# A nanobody against BolA-like protein 3

The starting design was a nanobody seated against a helix and a strand of BolA-like protein 3 from Diploscapter pachys.

Target sequence: MLSSGIRHFARSLCSAASKGEKLLESELRKGIEGIKHIKVEDVSGGCGASYAIQVEAASFKGLTKVQQHRRVTDTLGEHIKNIHAVTIVTKAV

Starting nanobody, numbered sequentially: QVQLVESGGGLVQVGGSLRLSCVVSGSISSRNYLGWYRQAPGKRREMVADILGSNVLFYAGSVKGRFTISRDNAKKTSYLQMNNVKPEDTGVYYCRLDDRGAYWGQGTQVTVSS

Predicted structure:
Amino acid sequence: MLSSGIRHFARSLCSAASKGEKLLESELRKGIEGIKHIKVEDVSGGCGASYAIQVEAASFKGLTKVQQHRRVTDTLGEHIKNIHAVTIVTKAV
Amino acid sequence: QVQLVESGGGLVQVGGSLRLSCVVSGSISSRNYLGWYRQAPGKRREMVADILGSNVLFYAGSVKGRFTISRDNAKKTSYLQMNNVKPEDTGVYYCRLDDRGAYWGQGTQVTVSS
């Protein structure tokens, strides 16, 4: 029954992508010091269902990958719970 | 008490695909991270992919777009789908659980042949 993809529900919504992208970017900038590069992209056709996020930050130096990931998920907090899928790349810079 | 067993490694041609599986036994919390790491000879173990729940996915930049992590919570199994593999992907792949401490599998060898 379950498809391995998330495509079906993403196609039913529409063009609010910039609001969701800006909201998530704003939260990340507030919670993570030393961001050198950040990109938040709605990958669900503008429906706010799925996002791709890249965060490169100096404050990640010395952290394990799990610690970097927890920093991101803690910062996004309740916002992640309302998203069907989010893909994140972290890098210490 | 928690144990991780990887499977699915082997020989794969450059540009090919391979799917790794990791079965978790024992009791785990609902806020765990399941991940895949790899180690090439003479190099440090590095993160490849990580997943929280079933919908928060993390990737190393070098594999994003080529590899996909997923999990089946009912089977307590994590999967790593490796597509368009490169010689640089050669190494021992370890499953990792972060659940109030780190647990590691024993690893499965992936060898990418030209």

The binder's CDR2 paired backbone to backbone with target Val86 and Ile88, while binder Tyr33, Met47, Asp50, Phe58 and Asp98 met the helix around His69. Every structure and binding effect here, however believable, was computed rather than measured. Each candidate was built on the best design so far, called the template.

## CDR2 and its neighbors

Following Y33V/N55D, predicted binding was sharply reduced, and no reliable pose emerged. Binder Tyr33 had lain against target His69 and Arg70 and hydrogen-bonded to Thr73, which valine cannot do. Binder Asn55 had bonded to the target's Ile83 backbone, and aspartate lacks its amide hydrogen donor. Either loss could have mattered.

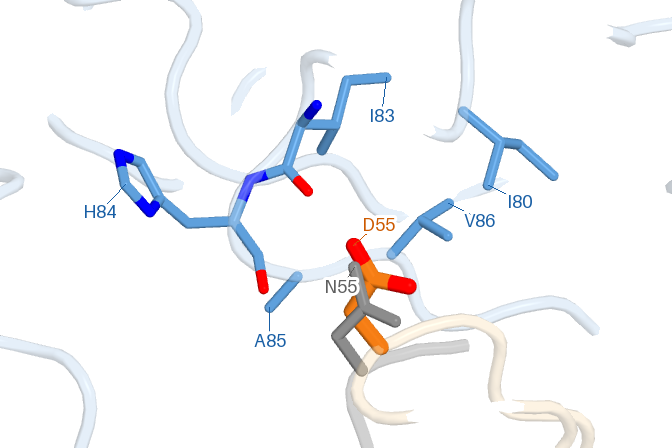
N55D overlaid on the template's pose near target Ile83 and Val86, with the old side chain gray, the new one orange and the target blue. These views use one predicted model apiece and draw its polar contacts as dashes; the text counts only contacts that most of the models share.

In the R31S/L57M variant, predicted recognition improved, making it the template. In CDR1, Arg31 had only grazed target Arg70, and serine made no lasting contact. Met57 kept leucine's backbone bonds and added packing against target Thr87. That packing, or less repulsion between the arginines, may have helped.

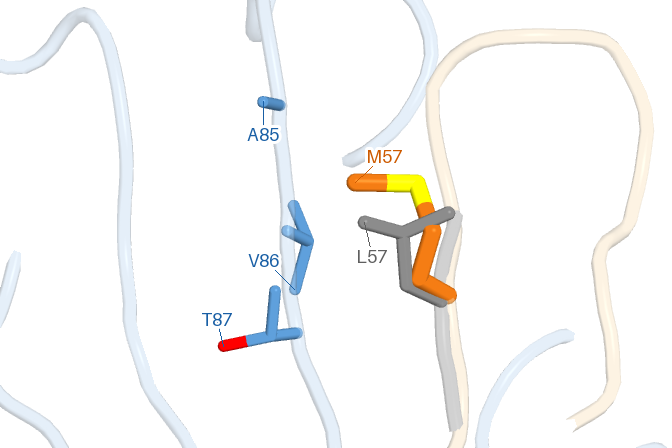
L57M beside target Ala85, Val86 and Thr87.

The way I saw it, N55I/R100S was a loss for predicted binding. Ile55 kept the backbone bond to target Val86 and touched His84, but gave up asparagine's hydrogen bonds to the Ile80 and Ile83 backbone. CDR3 position 100 made no stable contact either way, so I suspected the missing amide.

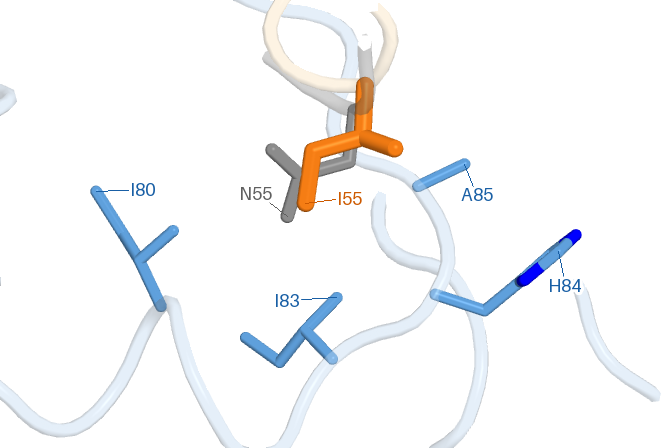
N55I near target Ile80, Ile83 and His84.

The affinity forecast for L52T/M57S was a steep decline, without a dependable pose. Binder Leu52 had rested on target Thr73, and Met57 on Thr87. Smaller, polar replacements probably covered less surface and may have unsettled CDR2.

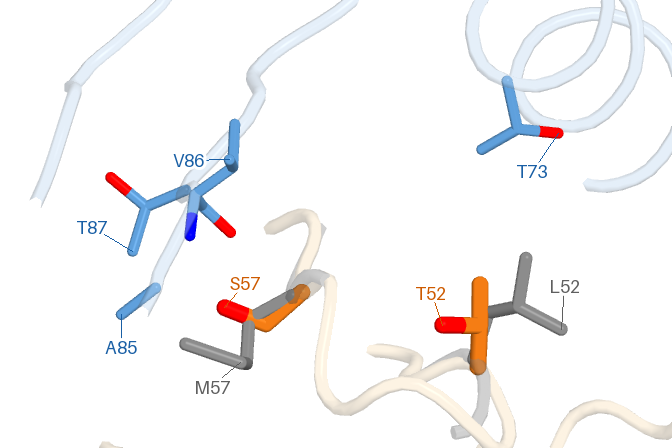
L52T/M57S overlaid on the template's pose near target Thr73 and Thr87.

## The helix face and the strand edge

It seemed that Y33G/D98G left predicted affinity lower. The glycines erased Tyr33's contacts with target Arg70 and Thr73, along with the salt bridge from CDR3's Asp98 to Arg70. Binder Asp50 also lost hold of target His69, suggesting that these helix contacts supported one another.

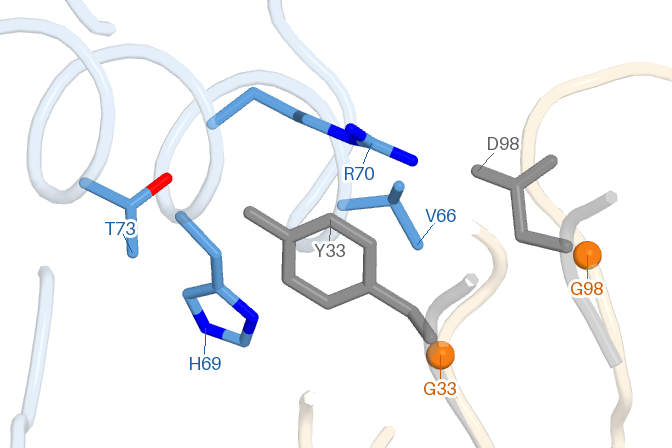
Y33G/D98G facing target His69, Arg70 and Thr73.

Following N55S/F58N, modelled binding fell heavily and the pose became uncertain. Serine was probably too short to reproduce Asn55's hydrogen bonds. Binder Phe58 had bridged helix and strand through target His69, Thr73 and Ile88, a job poorly suited to small, polar asparagine.

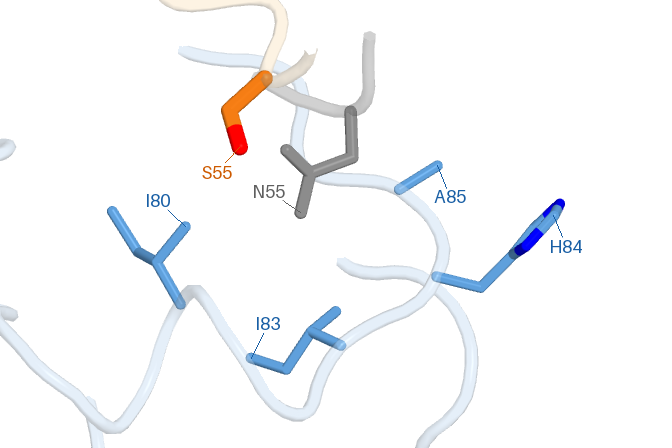
N55S overlaid on the template's pose near target Ile80 and Ile83.

In the S31Y/F58Y variant, predicted recognition was far poorer, with no trustworthy pose. Binder Ser31 had made no regular contact. Tyr58 added only a hydroxyl, which might have been hard to accommodate between helix and strand, although the new bulk at 31 could also have been responsible.

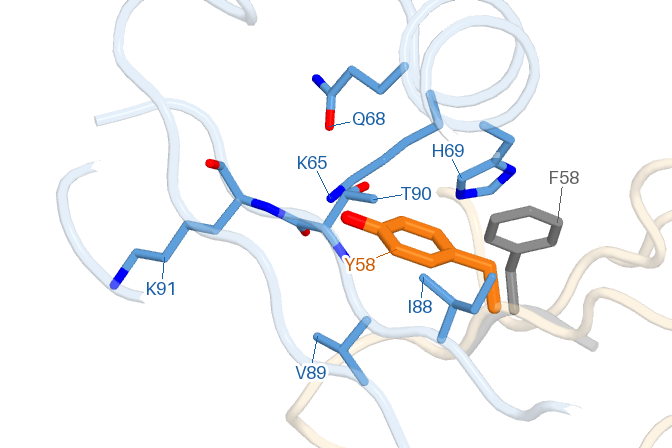
F58Y overlaid on the template's pose near target His69, Ile88 and Thr90.

To my eye, V56I/Y59L was a gain for predicted binding, and it became the template. Binder Val56 had only brushed its neighbors, whereas the larger isoleucine settled against target Ile80, plausibly improving the hydrophobic fit. Leu59 preserved tyrosine's packing on target Thr87 and backbone bond to Ile88.

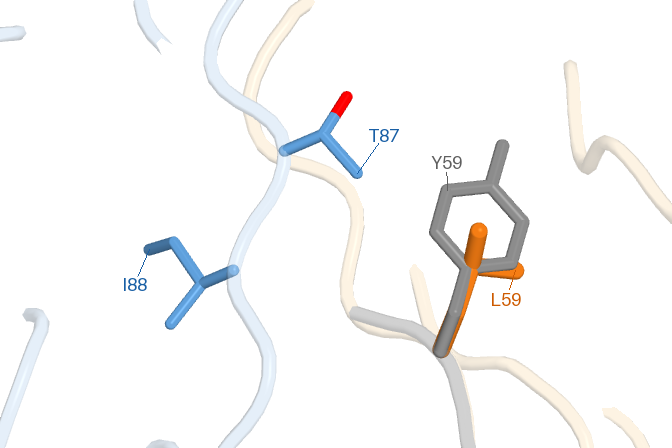
Y59L beside target Thr87 and Ile88.

For N32S/D98R, the affinity prediction was a severe drop, and no convincing pose was found. CDR1's Asn32 had no persistent target contact. Arginine at 98 replaced the acidic partner of target Arg70 with a like charge, which probably contributed.

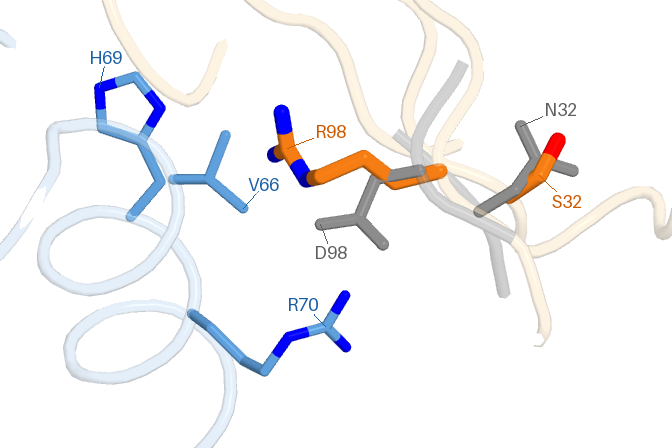
N32S/D98R overlaid on the template's pose near target Val66, His69 and Arg70.

It appeared that I56T/F58L left computed affinity much lower, with the pose unresolved. Threonine put a hydroxyl where binder Ile56 had met target Ile80, and leucine removed the ring spanning His69, Thr73 and Ile88. Both plausibly weakened the hydrophobic center.

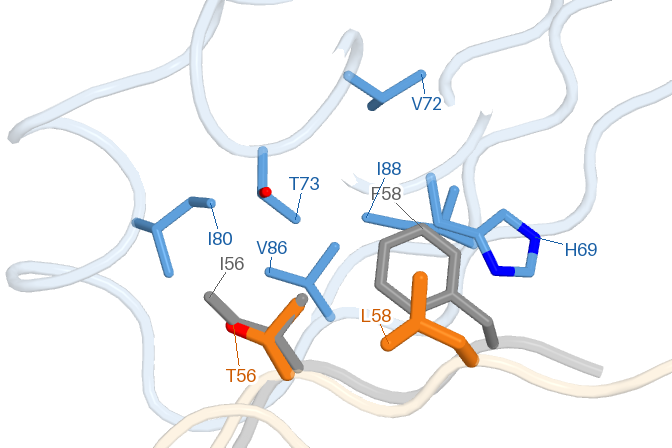
I56T/F58L overlaid on the template's pose near target His69, Ile80 and Ile88.

Following Y33S/D98R, predicted binding was reduced. Neither new residue held the helix, and binder Met47 and Asp50 lost target His69. Added packing by binder Ile56 on Val86 and Met57 on Thr87 evidently did not compensate. A pose survived, though, so Arg98 did not always abolish it.

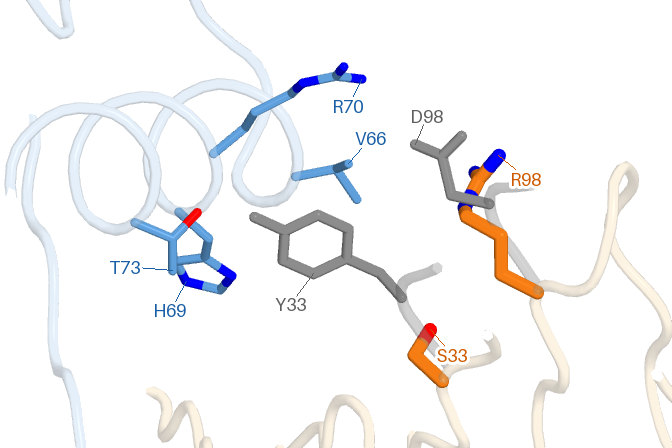
Y33S/D98R facing target His69, Arg70 and Thr73.

In the Y33W/I56V variant, modelled recognition improved, and this became the template. Trp33 lay against target His69 and Thr73, giving up tyrosine's hydrogen bond and Arg70 contact. Val56 touched both Ile80 and Val86, while binder Phe58 additionally reached Val72 and Thr90. I inferred a snugger overall fit, without being able to credit either change alone.

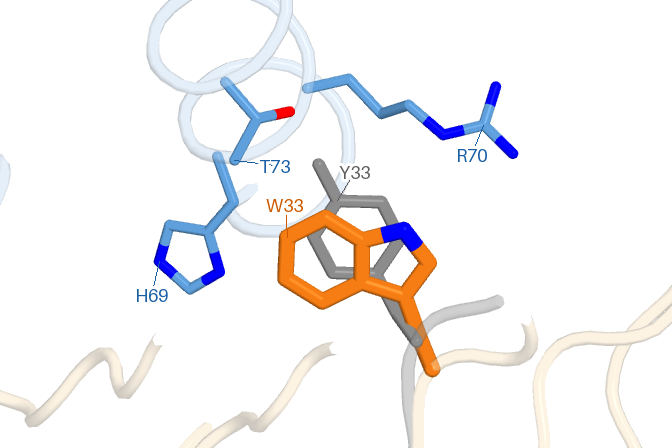
Y33W beside target His69, Arg70 and Thr73.

## Around target Ile80 and His69

As I read it, N55D/V56N was a major loss for predicted binding, leaving no credible pose. Asp55 could not donate the amide's hydrogen bonds to the target backbone, and Asn56 brought a polar group to the greasy patch at target Ile80 and Val86.

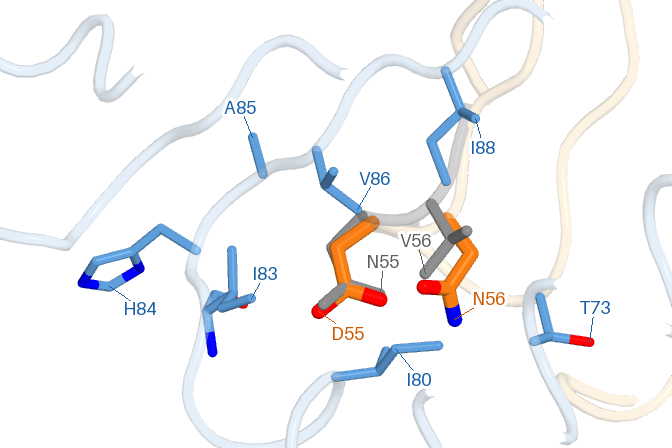
N55D/V56N overlaid on the template's pose near target Ile80, Ile83 and Val86.

The affinity estimate for V56I/L59Y showed no real departure from the template, which stayed in place. Ile56 kept target Ile80 but lost Val86, and Tyr59 made the same contacts as leucine. Both positions seemed to tolerate either residue, unless opposing effects cancelled.

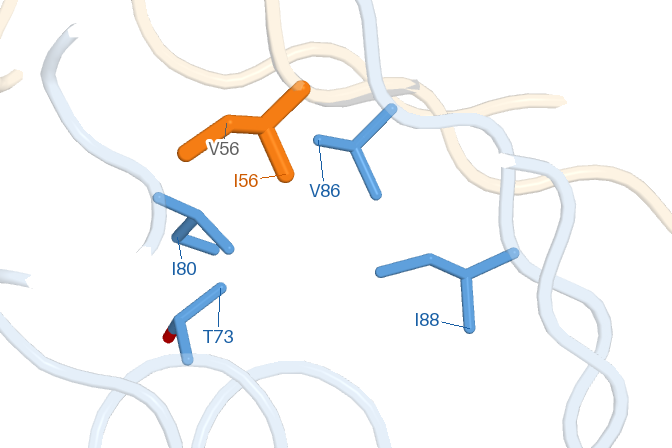
V56I among target Thr73, Ile80, Val86 and Ile88.

It looked as though W33Y/V56P left predicted affinity far lower, with no settled pose. Tyrosine surrendered Trp33's packing on the helix, but earlier templates had accommodated it. I therefore suspected proline, which could have distorted CDR2 where Val56 met target Ile80 and Val86.

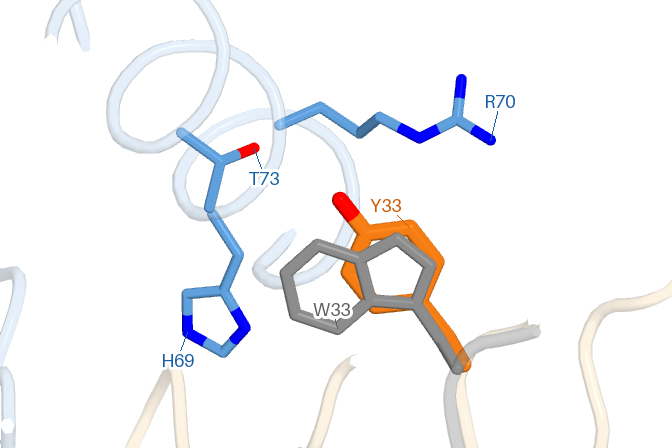
W33Y overlaid on the template's pose near target His69, Arg70 and Thr73.

Following D50F/N55D, computed binding was greatly reduced, and the pose was unreliable. Phenylalanine removed binder Asp50's hydrogen bond to target His69 and may have crowded it. Asp55 again lacked the donor for the target's Ile80 and Ile83 backbone.

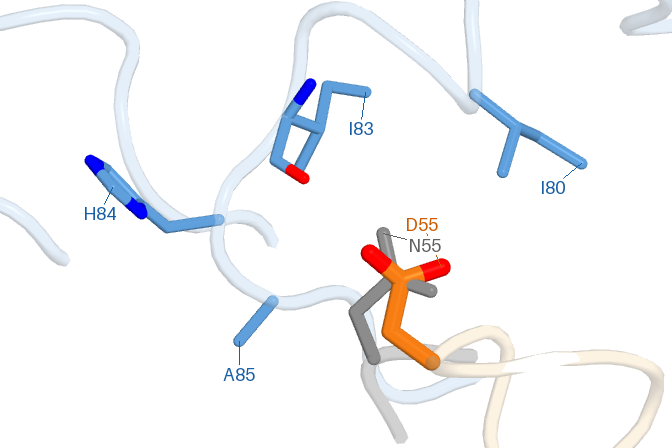
N55D overlaid on the template's pose near target Ile80, Ile83 and His84.

## What the target wanted

The best design carried R31S/Y33W/L57M/Y59L, with position 56 back at valine. Its predicted binding was far better than the start's, and its interface was confidently modelled.

Final nanobody: QVQLVESGGGLVQVGGSLRLSCVVSGSISSSNWLGWYRQAPGKRREMVADILGSNVMFLAGSVKGRFTISRDNAKKTSYLQMNNVKPEDTGVYYCRLDDRGAYWGQGTQVTVSS

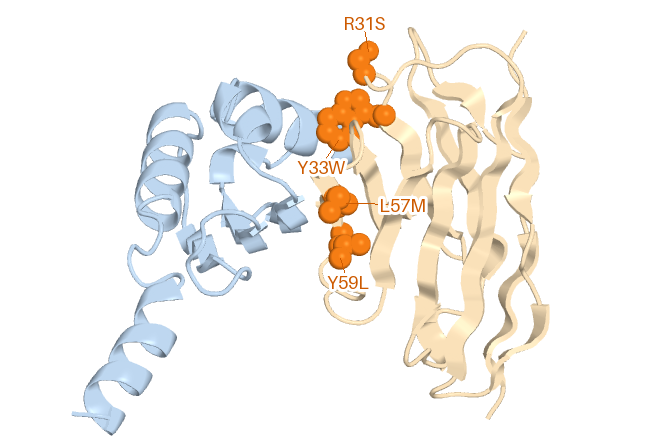
The final complex, with the target pale blue, the binder pale orange and side chains differing from the start as orange spheres.

Since changes came in pairs, individual preferences remained inferences. Along the strand, the predictions favored intact backbone pairing from binder positions 55, 57 and 59 to target Val86 and Ile88. They favored asparagine at 55 for its hydrogen bonds, valine or isoleucine at 56 against target Ile80, methionine at 57, and leucine or tyrosine at 59. Phenylalanine at 58 tied strand to helix, and no candidate replacing it kept a reliable pose.

On the helix, they favored a large aromatic at binder position 33, with tryptophan in the best design, plus Asp50 and Met47 against target His69. Keeping Leu52 and Asp98 also looked prudent, although Asp98's salt bridge was not among the final design's main contacts.

The predictions argued against small residues at 33, loss of the amide at 55, polar residues or proline at 56, and a positive charge facing target Arg70.